Fitting a minibinder to a TfoX N-terminal domain

How does a small helical protein hold on to a surface that is partly oily and partly charged? The site on our target, a TfoX N-terminal domain-containing protein from an unclassified Rhodococcus, mixes methionines and aromatic rings with arginines and lysines. A binder has to cover the nonpolar groups while leaving the charged ones either a partner or access to water.

Target sequence: MAYDELLADRVRDILTDQESLREHKMFGGLAFLVRDKMVVCVGTGSRALLVRVDGVREPEYLQREGAHHAVMGRDRSMGEGWITVDADALANDTALEFWVAAALAYNASRAG

Starting binder, 63 residues: SNAPFLADIFETLMAVVKPMKSEKEVKEFLEQELKENEGESKKLQKDLKKLAKKVIKEWKKLH

All structures here, and all changes in binding, are computed predictions rather than measurements.

The binder's first helix lies across the target's M26, F27, M38 and W82, and its second runs beside the target's H24 to G28. Each step makes one or two replacements in the reference, the best design so far, and is judged against it. We begin with the starting binder as the reference.

Q: What does F5V, early in the binder's first helix, do?

A: It is predicted to diminish binding. In the reference, the F5 ring rests against the target's R22, H24, L33 and D36. Valine is also nonpolar, but probably too short to span that patch. The variant has no reliable modelled placement, so this explanation is an inference.

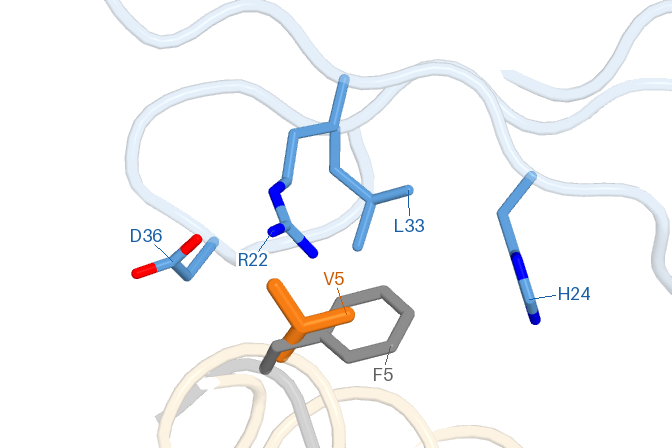
F5V near the target's R22, H24, L33 and D36, with the old side chain gray, the new one orange and target residues blue. Only one of the repeated predictions is pictured each time, with dashes for its possible hydrogen bonds; the discussion ignores those that don't recur across predictions.

Q: How does A15F+N37H fare, with one replacement in each of the first two helices?

A: This variant is expected to be a much weaker binder, and its position on the target is uncertain. The binder's A15 sits against the target's M78 and W82, while its N37 hydrogen-bonds to the target's H24. A ring may crowd the first site, or histidine may spoil the bond at the second. We cannot separate the two.

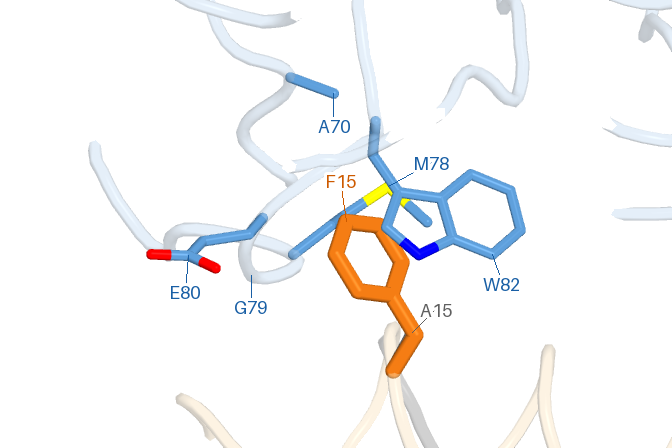
A15F, laid onto the reference pose, near the target's M78, G79 and W82.

Q: What about I9F+E36H, again in the first and second helices?

A: Predicted binding is about the same, so the reference stays. F9 touches the target's M26, as isoleucine did. The binder's H36 only grazes the target's K25 and G28, where glutamate lay against the first and hydrogen-bonded to the backbone of the second. Elsewhere, the binder's F5 picks up the target's M26 as L13 loses it, and V16 leaves the target's M78. These shifts may cancel, or each may matter little.

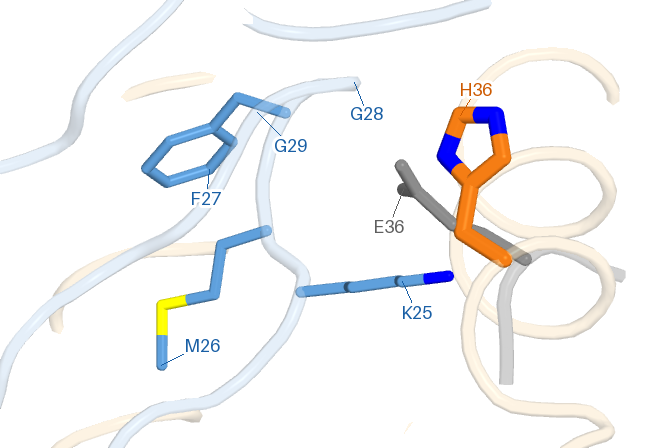
E36H beside the target's K25, F27 and G28.

Q: What follows from E33L in the second helix?

A: We expect a weaker binder. The binder's E33 both leans on the target's F27 and hydrogen-bonds to its backbone. Leucine could offer nonpolar contact, but its side chain cannot make that bond. This is a plausible cause, though the variant does not settle into a dependable pose.

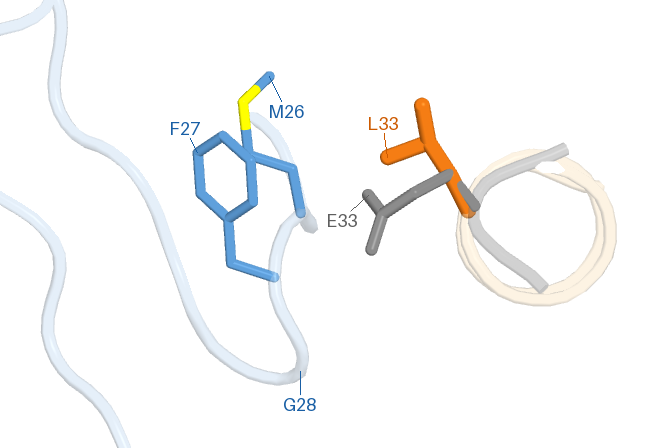
E33L beside the target's M26, F27 and G28.

Q: Does V16L, toward the end of the first helix, change anything?

A: Binding is predicted to hold roughly level, and the replacement is not kept. Valine touches the target's F27, M72 and M78, and leucine retains F27 and M78. The binder's I9 and L13 now reach the target's F27 while F29 and E33 lose it, and the binder's E36 gives up its backbone hydrogen bond. The extra carbon seems to redistribute the packing without improving it.

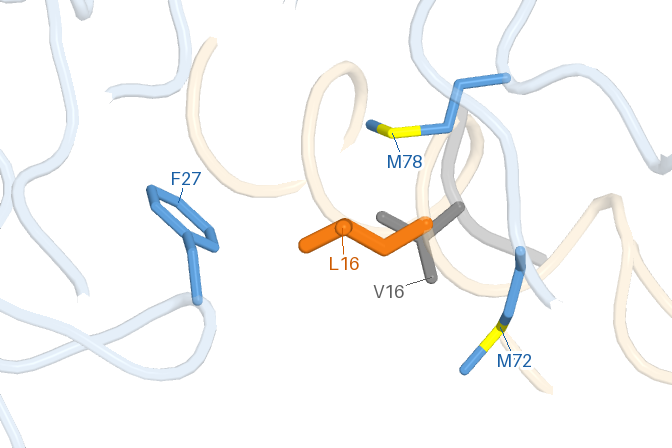
V16L among the target's F27, M72 and M78.

Q: How does the binder respond to N2Q+A15W, both in the first helix?

A: The pair is predicted to diminish binding sharply, leaving no trustworthy pose. The binder's N2 only brushes the target's R22, whereas A15 lies directly on the target's M78 and W82. Putting the largest side chain in place of a methyl group is the likelier cause, but glutamine's share is unknown.

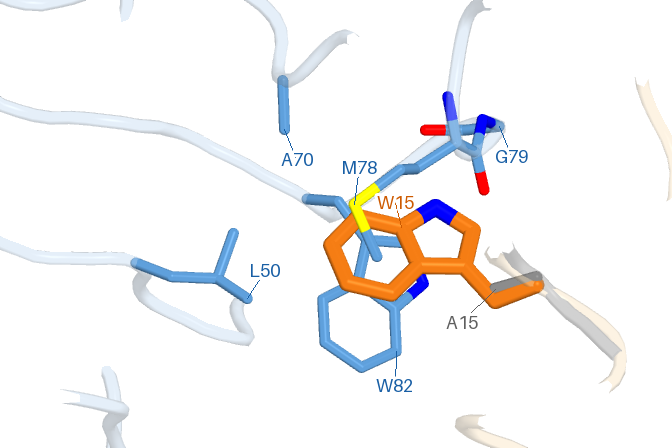
A15W, laid onto the reference pose, near the target's L50, M78 and W82.

Q: What is the effect of E11W in the first helix?

A: The result is expected to be a far weaker binder. The binder's E11 forms salt bridges with the target's R52 and R110. Tryptophan can stack on arginine, but it brings bulk and no negative charge. With the complex poorly defined, we cannot tell which of these matters more.

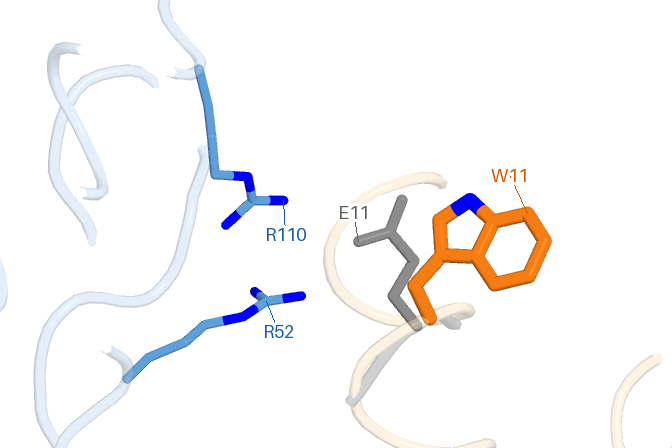
E11W, laid onto the reference pose, beside the target's R52 and R110.

Q: And F5H+I9Y, one helical turn apart?

A: Predicted binding drops steeply, and no clear arrangement emerges. The binder's F5 covers the patch around the target's H24 and L33, and I9 touches the target's M26. Both replacements bring polar atoms to these packing sites, where shedding water may be costly. Either or both could be responsible.

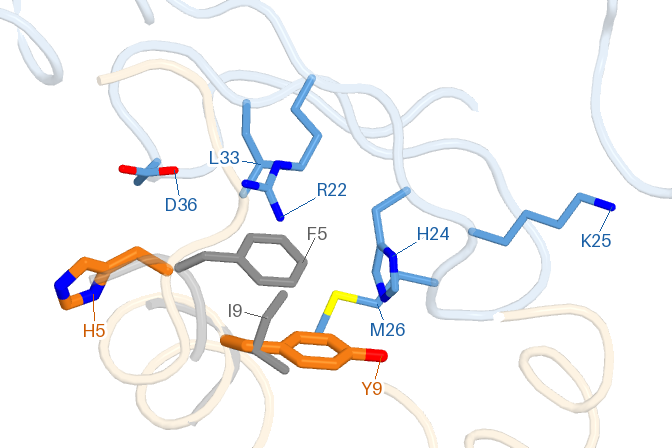
F5H+I9Y, laid onto the reference pose, near the target's R22, H24, M26 and L33.

Q: What happens with T12R, midway along the first helix?

A: It is predicted to diminish binding greatly. The binder's T12 nestles among the target's M26, F27, M38 and W82. The variant cannot be placed with confidence, but a long, positively charged side chain would probably struggle to fit this nonpolar hollow, and the target's nearby R52 could repel it.

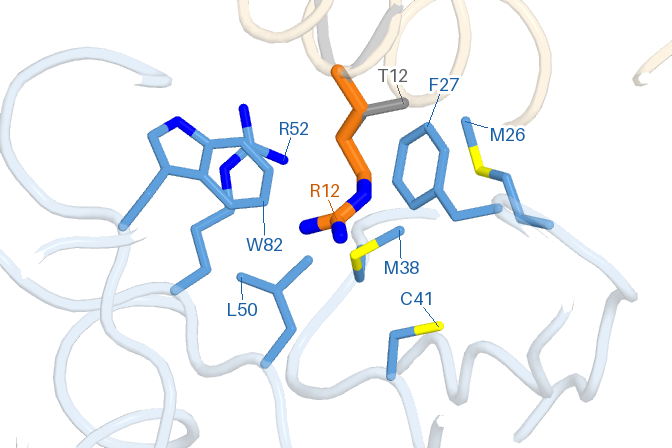
T12R, laid onto the reference pose, among the target's M26, F27, M38, R52 and W82.

Q: Where does E11S+E25Q, in the first and second helices, leave us?

A: With what is expected to be a much weaker binder, whose docking is unresolved. The binder's E11 pairs with the target's R52 and R110, and its E25 with the target's R76. Both negative charges go at once. Serine is small, so lost charge is a likelier explanation than crowding, though neither position is isolated here.

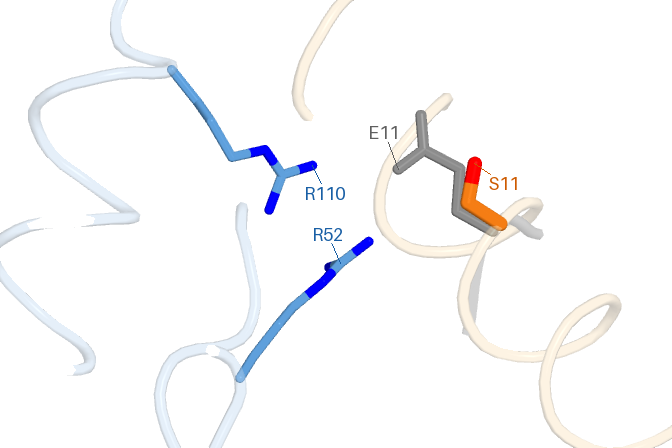
E11S, laid onto the reference pose, beside the target's R52 and R110.

Q: What does F5R do in the first helix?

A: A large fall in binding is predicted, with no convincing pose. Arginine might in principle pair with the target's D36, but it would also sit near the target's R22 and replace a ring that covers the target's H24 and L33. Taken with the valine and histidine variants, this suggests the position needs both breadth and nonpolar character.

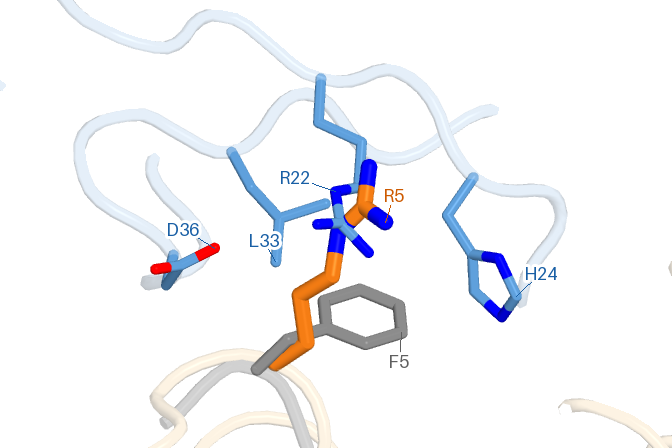
F5R, laid onto the reference pose, near the target's R22, H24, L33 and D36.

Q: How does A15Y fare on its own?

A: It is expected to be a weaker binder. Its pose is uncertain, but this step does isolate position 15, where alanine meets the target's M78 and W82. Every aromatic tried here accompanies a predicted loss, which suggests there is too little room for a ring.

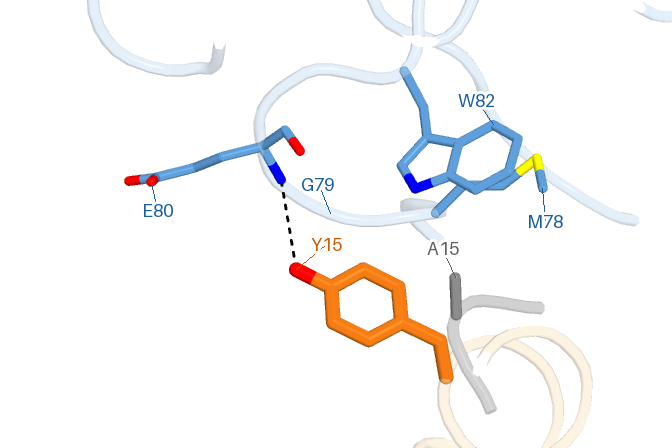
A15Y near the target's M78, G79 and W82.

Q: What if V16L is combined with a second-helix replacement, as V16L+E25W?

A: Predicted binding is essentially unchanged, and the reference stands. L16 touches the target's F27, M72 and M78, with the same shifts around F27 as for V16L alone. The binder's W25 trades the salt bridge to the target's R76 for contact with the target's M72. That bridge therefore looks dispensable, at least when packing replaces it, which points tentatively to E11S as the trouble in E11S+E25Q.

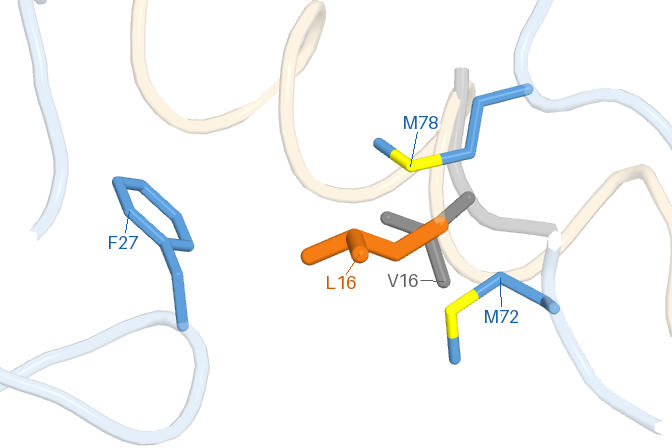
V16L, from V16L+E25W, among the target's F27, M72 and M78.

Q: What comes of L48A, in the third helix?

A: It is predicted to diminish binding severely, and the complex becomes ill-defined. The binder's L48 makes only glancing contact with the target's H24, so the interface contacts do not explain the loss. Leucine may help hold the binder's own helices together.

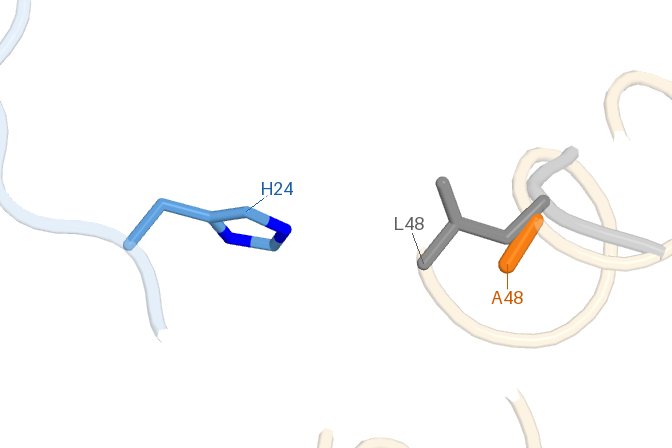
L48A, laid onto the reference pose, near the target's H24.

Q: What do we get from D8E+G39D, in the first helix and the loop after the second?

A: This variant is expected to be a stronger binder, and it becomes the reference. E8 keeps aspartate's contact with the target's K37, its hydrogen bond to the M38 backbone and its salt bridges to R52 and R110. One carbon longer, it also reaches the target's L33 and D36. The binder's D39 forms a salt bridge with the target's K25, where glycine had no lasting contact. The binder's I9 and L48 also settle against the target's H24, while V16 loses the target's M78. Either replacement could account for the gain.

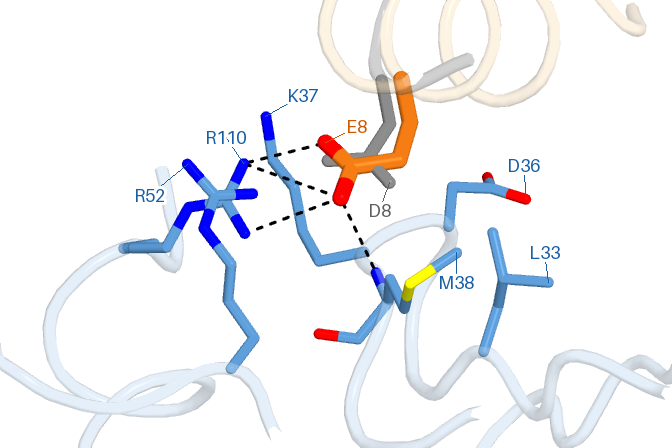
D8E among the target's L33, D36, K37, M38, R52 and R110.

Q: How does V16A in the first helix compare with that reference?

A: It is predicted to boost binding and is carried forward. Alanine still touches the target's F27 and M72, and the binder's F29 now reaches M72 too. The smaller side chain may let the second helix come closer, and alanine also favors helices more than valine does. Since leucine was tolerated, this looks like a preference rather than a strict size limit.

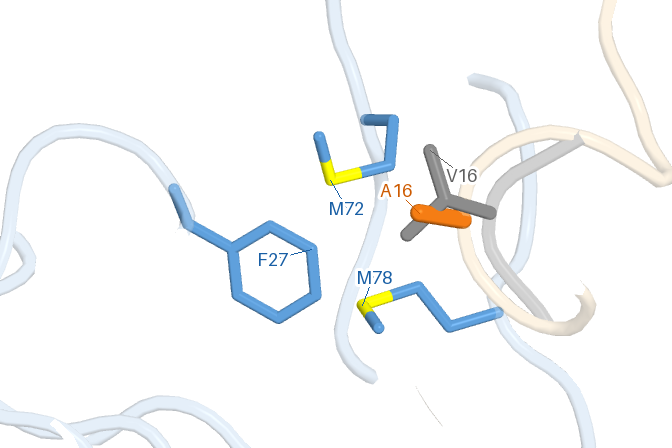
V16A among the target's F27, M72 and M78.

Q: What about P19N, in the loop between the first two helices?

A: We expect a much stronger binder, and this variant becomes the reference. Proline rested against the target's R76, whereas asparagine hydrogen-bonds to the backbone of the target's S77. That bond may anchor this end of the interface, and removing proline's ring may let the loop adjust. The binder's E33 loses a contact with the target's M26, apparently at little cost.

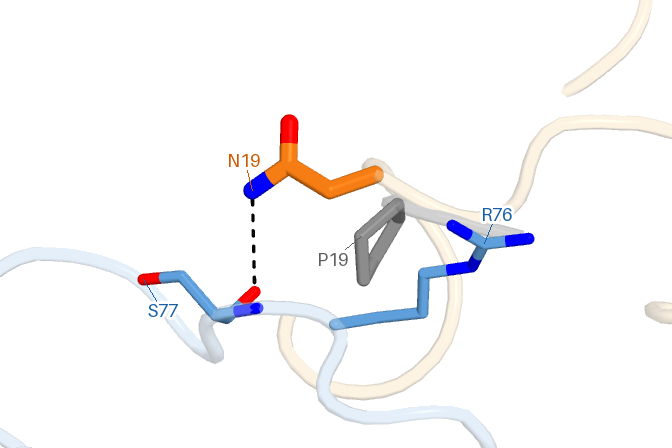
P19N beside the target's R76 and S77.

Q: What does E8Q do in the first helix?

A: It is predicted to diminish binding markedly, so glutamate stays. Glutamine keeps the packing on the target's L33, D36, K37 and M38 and the backbone hydrogen bond to M38. The binder's A15 even gains contact with the target's M78. But the salt bridge to the target's R110 becomes a neutral hydrogen bond. With shape so nearly preserved, the missing charge is the likely cause.

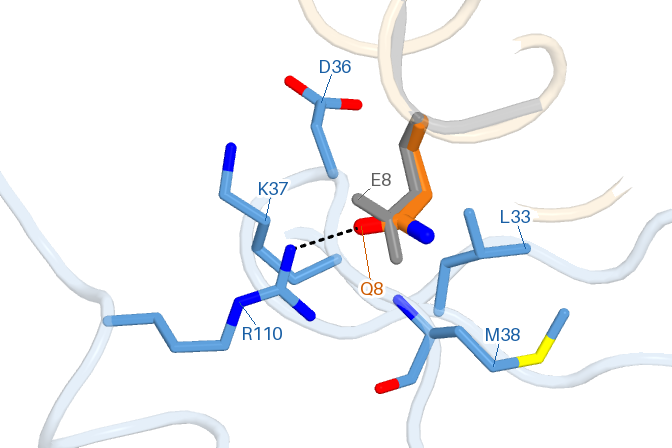
E8Q among the target's L33, D36, K37, M38 and R110.

Q: What is the effect of A16D in the same helix?

A: The variant is expected to be a far weaker binder, with no secure placement on the target. The binder's A16 lies against the target's F27 and M72, which offer a carboxylate no partner to make up for lost water. Valine, leucine and alanine all fit here, and all are nonpolar.

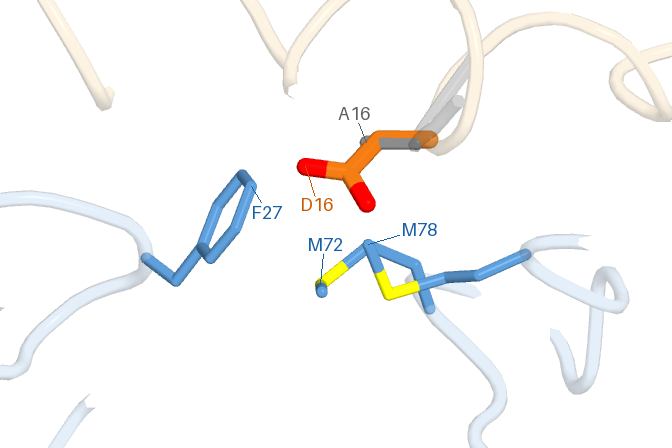
A16D, laid onto the reference pose, among the target's F27, M72 and M78.

The best design overall carries D8E+V16A+P19N+G39D. It is expected to be a much stronger binder than the starting design, and its interface is modelled with confidence.

Final binder: SNAPFLAEIFETLMAAVKNMKSEKEVKEFLEQELKENEDESKKLQKDLKKLAKKVIKEWKKLH

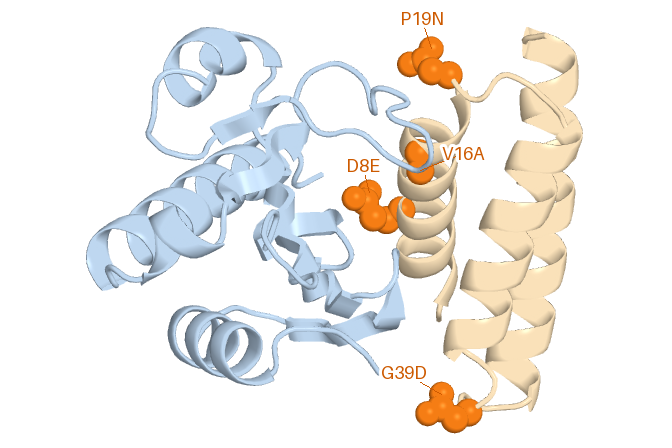
The final complex, with the target pale blue, the binder pale orange and the side chains that differ from the start as orange spheres.

So what does this target want? Along the binder's first helix, the predictions favor phenylalanine at 5, over the target's R22, H24 and L33, and compact, uncharged residues facing the target's F27, M72 and W82: threonine at 12 and alanine at 15 and 16. The binder's I9 and L13 cover the target's M26.

Around that core, the predictions favor a negative charge at binder position 8, paired with the target's R110. They also favor asparagine at 19 and glutamate at 33, which bond to the target's backbone at S77 and F27. The binder's D39 pairs with the target's K25, though its own contribution is untested. The binder's E11 and L48 appear worth keeping, even though neither has a clear target contact in the final model, while positions 25 and 36 seem more forgiving.

The predictions argue against a small or polar residue at binder position 5, a ring at 15, arginine at 12, aspartate at 16, and removing the charge at 8 or 11.